Target, the type VI secretion system protein Cts2N from Enterobacteriaceae: MDITSVVIDVAQDANDNAPVAVDIVAISDPILIAQIQSLSAEQWFNAKPQFLRDAPNALHIWSLELVPGSHFVSETNPLKGLSADAILLFARYRSEGEHRLRLDETTSLHLLLMTNDIALAPEQGR

Starting minibinder, 66 residues: DPEDEGLTKEEKEERALEYLESVREKMKEKGMDDDYKRMKAWIRQGFTYSKIKETFAMFLHRAENQ

A model of the two together, with the target as the first chain:
């Protein structure tokens, strides 16, 4: 896990003015990666309890809840230094869409929670 | 982004830059010079017209309500 800083900007009208659940998921098992990497956010959040029961040591999750119009900043990442083969981000929107990002090589995460979907702001530098 | 169908990479970038330049003076008035520079760099790295429009609206709202 290479993420060292997180910034999340949330649109005032994000998600029909409802909070957005965001999970950052560190996965160390290739079978789980294959199962999870193609899920939509809705499928992930519905299946999350079962994945945690079945493989408690292969998944580590940082869970956030973002309110519309907010600006979230963290210089700490509770998953920092964990060994993981894949890093996925899911944002629980009510609208249809995958609402998923792959972050395996991200160090400075800047996430934009737009009206009906997420976008990743490009990293500056190398 | 459905509005970018059939455009080359250069045409997509130009479209997004044209939008950002069209709002540049408003961004100066609202003290958003740092946001302008960052969004310009994001466009050069592939940020689309529709994403820039939504991002501008998001950042403008924040600037007006600080």
């Amino acid at each position: 896990m290479d993420i060292t800083s997180v910034v999340i900007d949330v649109a005032q009208d994000a998600n029909d003015n409802a909070p957005v659940a965001v999970d950052i998921v560190a996965i160390s098992d290739p079978i789980l990666i294959a199962q999870i990497q193609s899920l939509s956010a809705e499928q992930w959040f519905n299946a999350k309890p079962q994945f945690l029961r079945d493989a408690p040591n292969a998944l580590h999750i940082w869970s956030l809840e973002l309110v519309p119009g907010s600006h979230f900043v963290s210089e700490t990442n509770p998953l920092k230094g964990l060994s993981a083969d894949a890093i996925l981000l899911f944002a629980r929107y009510r609208s249809e869409g995958e609402h998923r990002l792959r972050l395996d090589e991200t160090t400075s995460l800047h996430l934009l929670l737009m009206t009906n979907d997420i976008a990743l702001a490009p990293e500056q530098g190398r | 982004d459905p509005e970018d169908e059939g455009l080359t990479k250069e045409e997509k970038e130009e479209r997004a830059l044209e939008y950002l330049e069209s709002v540049r003076e408003k961004m100066k008035e609202k003290g958003m010079d740092d946001d302008y520079k960052r969004m310009k760099a994001w466009i050069r790295q592939g940020f689309t017209y529709s994403k820039i429009k939504e991002t501008f609206a998001m950042f403008l709202h924040r600037a007006e309500n600080q």

The site on Cts2N combines strands and loops. A largely nonpolar patch, made of the target's L112, M114, A119, A121 and P122, sits alongside its more polar D9, Q12, H71 and H110. The binder meets this surface with W42 and Q45 on helix 2, F47 in the following loop, and K51, E54, M58, F59, H61 and R62 on helix 3.

Every structure and outcome here is computed, and none comes from a binding measurement. Each design mutates the current lead, which is initially the starting binder.

## Design 1

Do Q45N, F47L and H61L improve complementarity with the target?

Prediction: No, binding worsens sharply.

The variant has no reliable bound structure. In the lead, F47 lies against the target's L112, A119, A121 and P122, while Q45 touches P122 and H61 touches Q12. Leucine may cover that patch less well than a broad ring, but any of the three mutations could be responsible.

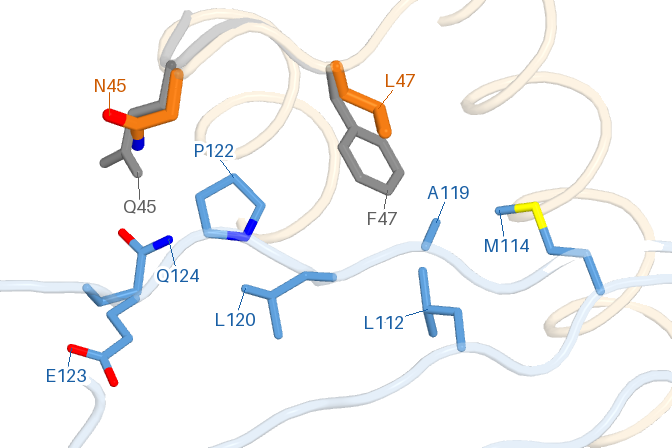
F47L and Q45N overlaid on the earlier pose near target L112, A119 and P122, with old side chains gray, new ones orange and target residues blue. These views use one predicted model apiece and draw its polar contacts as dashes; the discussion ignores those that don't recur across predictions.

## Design 2

What are M58Y and F59N likely to do to binding?

Prediction: Likely diminish it greatly.

On helix 3, M58 normally rests against the target's D9, V10, A11 and M114, and F59 against D9. Trading a flexible chain for a bulky ring and a ring for a small amide may spoil this fit, though no dependable pose emerges to show how.

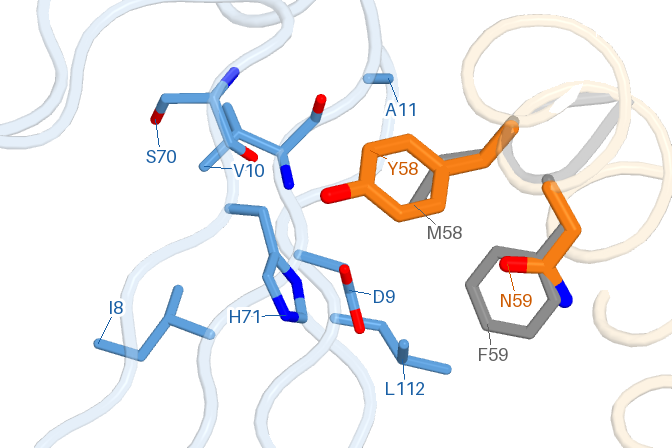
M58Y and F59N overlaid on the earlier pose, beside target D9, V10 and A11.

## Design 3

Does the Q45R variant bind less or more avidly than the current lead?

Prediction: More avidly.

Arginine keeps glutamine's contact with the target's P122 and also reaches Q124, packing against it and forming a hydrogen bond. Its length and hydrogen-bond donors plausibly suit this polar loop. The binder's F59 also picks up target L112. Q45R is carried forward.

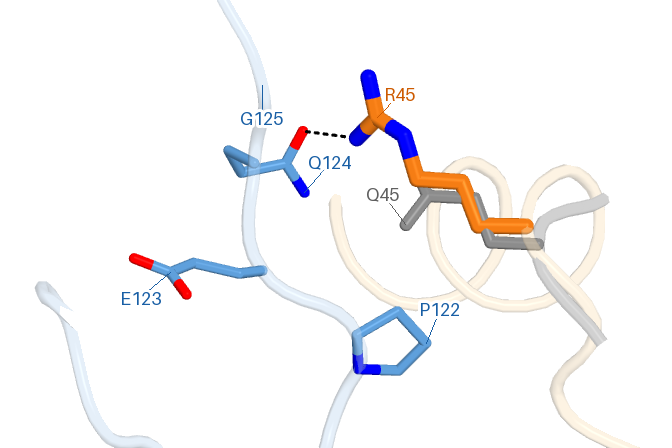
Q45R beside target P122 and Q124.

## Design 4

Is it true that the E13Q variant binds more poorly than the current lead?

Prediction: Yes, far more poorly.

Position 13, on helix 1, has no lasting target contact as either residue. Elsewhere, M58 loses the target's M114, while H61 gains a hydrogen bond to Q12 and R62 packs against H71. These mixed shifts do not explain so large a drop.

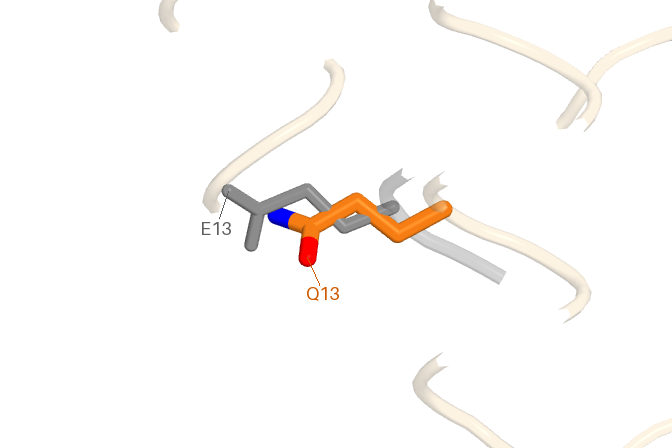
E13Q, with no target residue near enough to draw.

## Design 5

Does the variant with E54M and H61R show enhanced affinity over the current lead?

Prediction: No, it is greatly diminished.

In the lead, E54 leans on the target's M114 and H61 on Q12. Methionine might seem a natural partner for M114, but the pair removes a negative charge and adds a positive one on helix 3, and no convincing complex forms. Their effects cannot be separated.

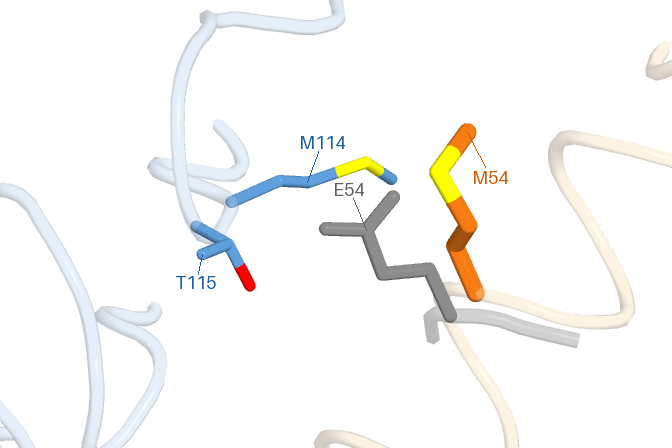
E54M near target M114 and T115.

## Design 6

Do K51H, E54D and R62S make the association less stable?

Prediction: Yes, much less stable.

The bound arrangement becomes uncertain. K51 and E54 both meet the target's M114 in the lead, with K51 also touching A119. R62 makes a salt bridge to target D9, which serine cannot reproduce. All three replacements are shorter, so lost reach is a reasonable guess.

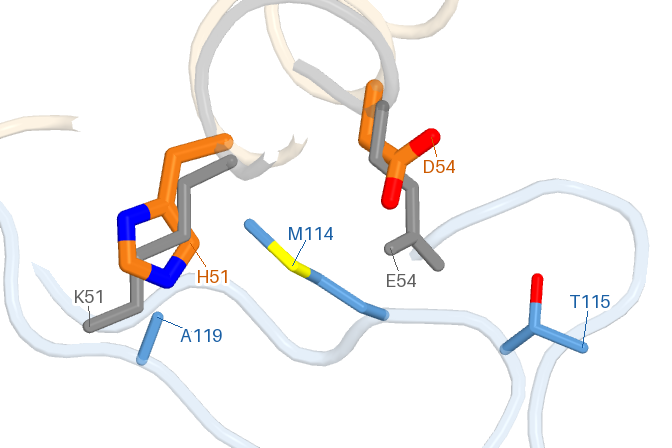
K51H and E54D near target M114, T115 and A119.

## Design 7

Do R45H and F47Y give a better fit to the target?

Prediction: No, binding is much weaker.

H45 holds on to the target's P122 but gives up arginine's contacts with Q124. Y47 also keeps only P122, losing L112, A119 and A121. The added hydroxyl may sit poorly on this nonpolar patch, although neither mutation is tested alone.

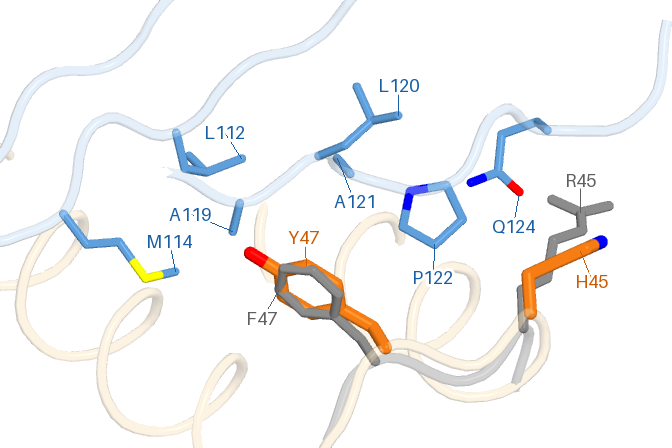
F47Y and R45H near target L112, A119, P122 and Q124.

## Design 8

How are W42Y and M58I likely to affect binding?

Prediction: They likely enhance it.

Both residues touch less of the target than their predecessors. Y42 keeps A121 and P122 but leaves H110, and I58 keeps D9 and A11 but leaves V10, L112 and M114.

Their neighbors adjust. F47 trades target A119 for L120, F59 trades D9 for H110, and H61 hydrogen-bonds to Q12, though K51 loses A119. The more compact side chains may let the interface settle better. Both mutations join the lead, with the credit undivided.

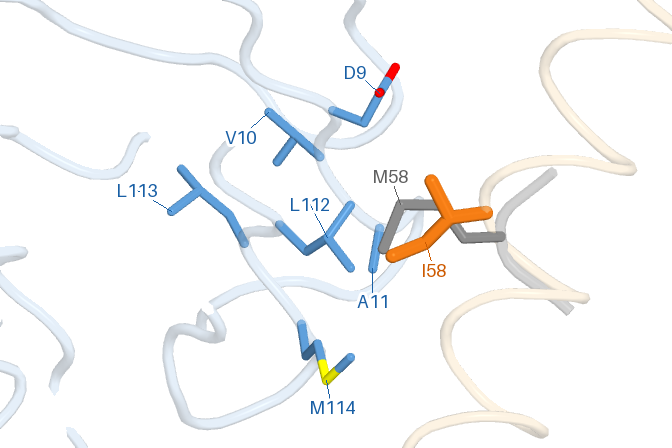
M58I among target D9, A11, L112 and M114.

## Design 9

Will the T55V variant bind less or more avidly than the current lead?

Prediction: Far less avidly.

T55, on helix 3, packs against the target's L112. Valine is similar in size, with a methyl replacing the hydroxyl, yet it only grazes L112 and M114. F47 loses target L120, while H61 gains G69. Extra hydrophobicity seems not to help here, perhaps because it disturbs the neighboring packing.

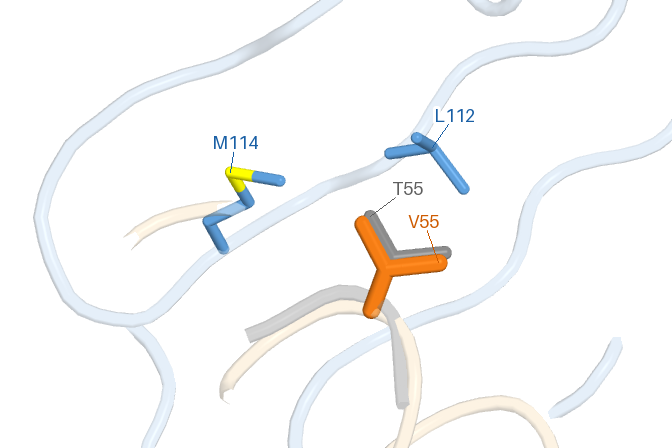
T55V beside target L112 and M114.

## Design 10

A colleague expects Y42F, R45H and E54K together to weaken binding. Do they?

Prediction: Yes, severely.

No credible pose is found. In the current lead, Y42 covers the target's A121 and P122, and R45 hydrogen-bonds to the backbone of E123 and R126. E54 hydrogen-bonds to target T115, including its backbone. Lysine reverses that charge and cannot accept hydrogen bonds, making it one suspect among three.

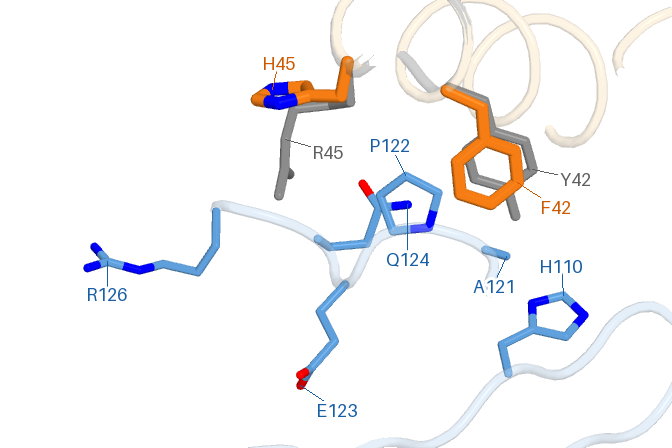
R45H and Y42F overlaid on the earlier pose, near target A121, P122, E123 and R126.

## Design 11

Does E54I raise affinity above that of the current lead?

Prediction: No, it lowers it steeply.

This mutation alone leaves the complex without a trustworthy structure. Glutamate can lay its carbon chain against the target's M114 while its carboxylate hydrogen-bonds to T115. Isoleucine offers only the nonpolar half, which suggests that the polar tip and its reach matter.

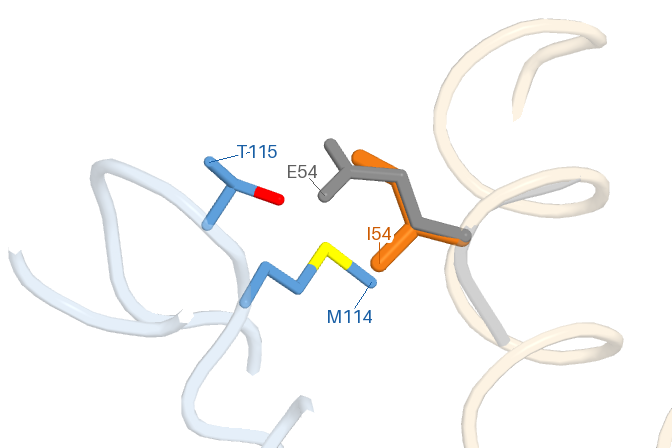
E54I overlaid on the earlier pose, beside target M114 and T115.

## Design 12

Do F47E, E54A and R62K destabilize the complex?

Prediction: Yes, strongly.

The binder finds no well-defined position. F47E puts a charge where a ring met the target's L112, L120 and P122. E54A removes the group that bonds to target T115, and R62K keeps the charge facing D9 but alters its geometry. Each could contribute.

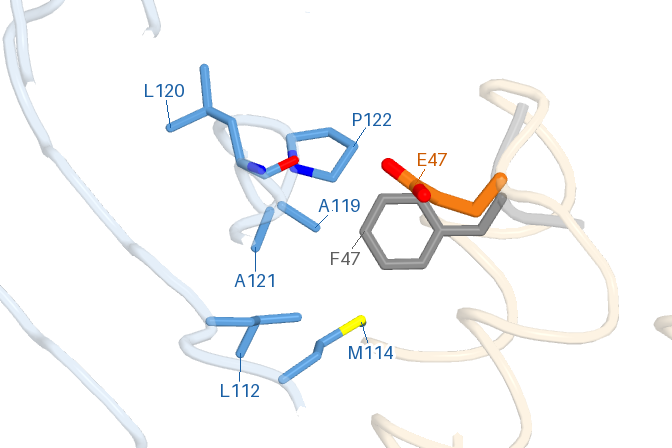
F47E overlaid on the earlier pose, near target L112, L120 and P122.

## Design 13

Do R45H and T55V improve complementarity at the interface?

Prediction: No, binding worsens.

H45 retains the target's P122 but loses the backbone hydrogen bonds to E123 and R126. V55 again just brushes L112 and M114, and F47 shifts from L120 to A119. The drop is milder than with T55V alone, so histidine apparently adds no penalty in this setting.

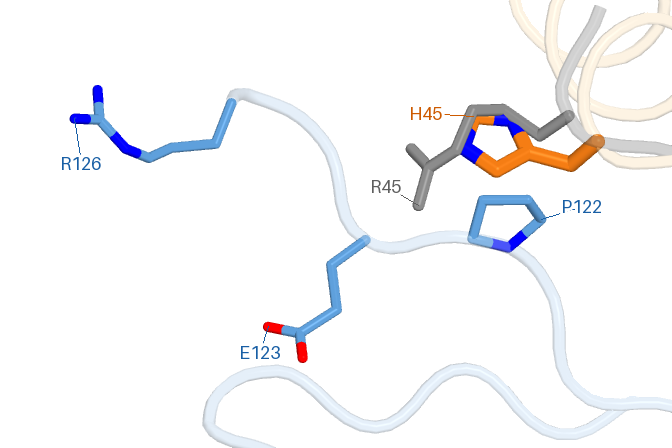
R45H near target P122, E123 and R126.

## Design 14

What is the likely effect of R45Q, F59Y and R62V on binding?

Prediction: Likely a large loss.

R45Q shortens the reach toward the target's loop, F59Y adds a hydroxyl to the ring lying on target H110 and L112, and R62V removes the salt bridge partner of D9. With no reliable model of the complex, the cause stays open.

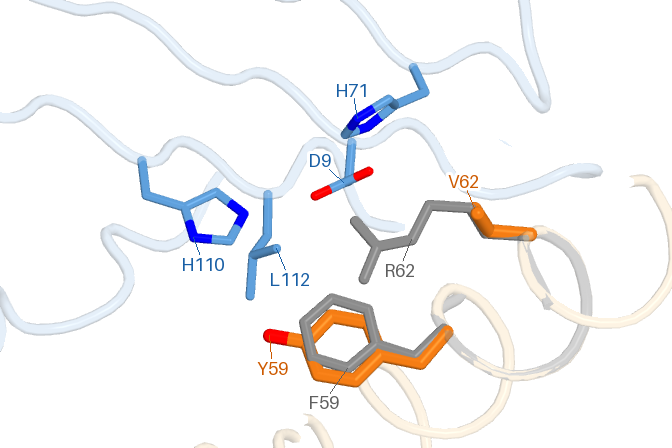
F59Y and R62V overlaid on the earlier pose, near target D9, H71, H110 and L112.

## Design 15

With A41S and T55V, does the binder hold the target less or more avidly?

Prediction: Much less avidly.

Neither alanine nor serine at position 41, on helix 2, makes a persistent target contact. V55 once more sits loosely by the target's L112 and M114, while F47 loses L120 and F59 loses L112. Given its effect alone, T55V is the likelier cause.

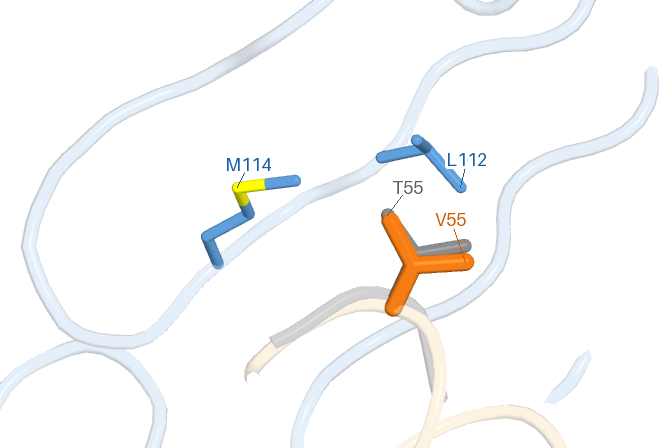
T55V next to target L112 and M114.

## Design 16

Is it true that the variant with R38E, A41S and R45H binds more poorly than the current lead?

Prediction: No, it binds more strongly.

On helix 2, R38 only skims the target's Q124, whereas E38 packs against it and hydrogen-bonds to H110. S41 lightly touches P122 and Q124, and H45 keeps P122 without arginine's backbone bonds. On helix 3, H61 gains target G69 and R62 packs against D9.

A carboxylate is a good partner for histidine, so E38 may drive the gain, but no design isolates it. All three mutations are carried forward.

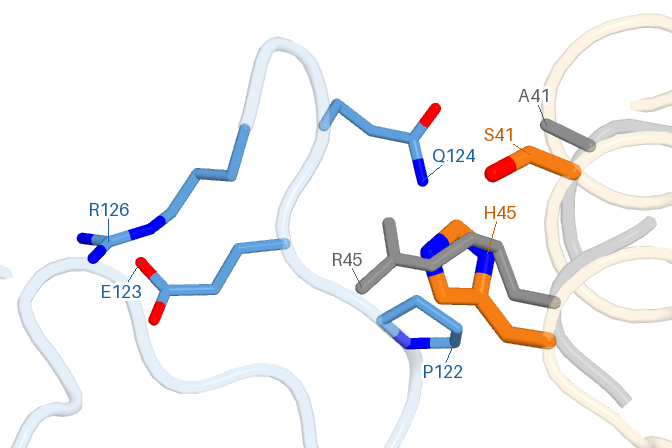
R45H and A41S near target P122 and Q124.

## Design 17

Do Y42R, F47Y and F59Y enhance affinity over the current lead?

Prediction: No, affinity falls sharply.

In the lead, Y42 now hydrogen-bonds to the target's H110 as well as covering A121 and P122. F47 spans target L112, A119, L120 and P122, and F59 meets H110 and L112. Making all three more polar plausibly disrupts this packing, and no clear pose remains.

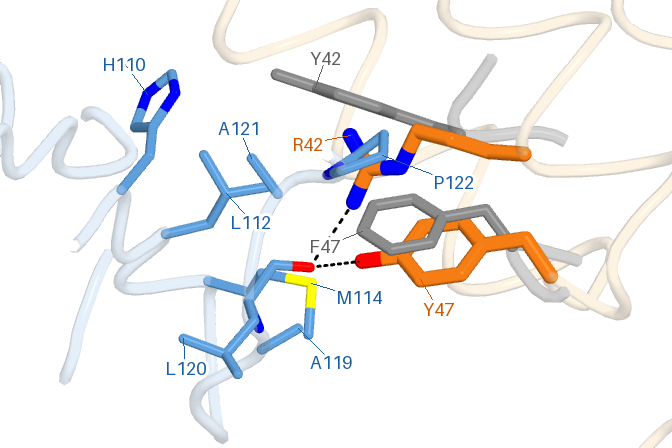
Y42R and F47Y near target H110, L112, A119 and P122.

## What Cts2N wants from a binder

The best design overall is design 16, predicted to bind far better than the start. It carries R38E, A41S, W42Y, Q45H and M58I, and its modelled interface is confidently placed.

Final binder: DPEDEGLTKEEKEERALEYLESVREKMKEKGMDDDYKEMKSYIRHGFTYSKIKETFAIFLHRAENQ

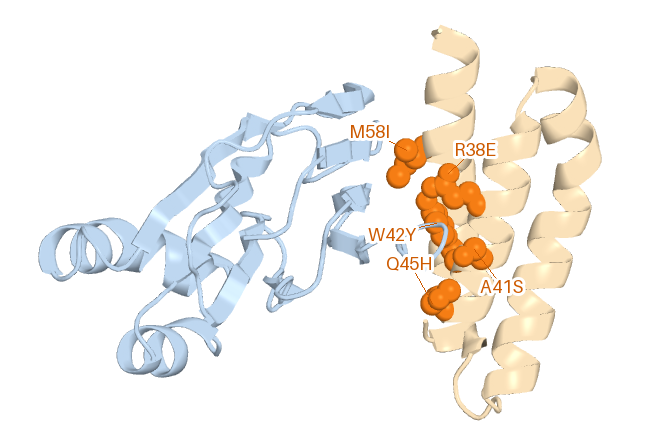
The final complex, with the target pale blue, the binder pale orange and side chains that differ from the start as orange spheres.

The predictions favor nonpolar rings at binder positions 47 and 59, flanking the target's L112, and a compact isoleucine at 58 against D9 and A11. Tyrosine at 42 covers target A121 and P122, and joins E38 in hydrogen bonding to H110. Position 45 rests on P122, where arginine improves on glutamine and histidine works alongside E38 and S41.

On helix 3, they favor long polar side chains with specific partners: K51 against the target's M114, E54 bonded to T115, and R62 paired with D9. H61 adds a hydrogen bond to target Q12.

The clearest mutations to avoid are E54I and T55V, which add hydrophobicity, and E13Q, whose predicted cost is unexplained. Every design replacing F47, F59, H61 or R62 also fares much worse, though always with other mutations present, so keeping those residues is a less certain lesson.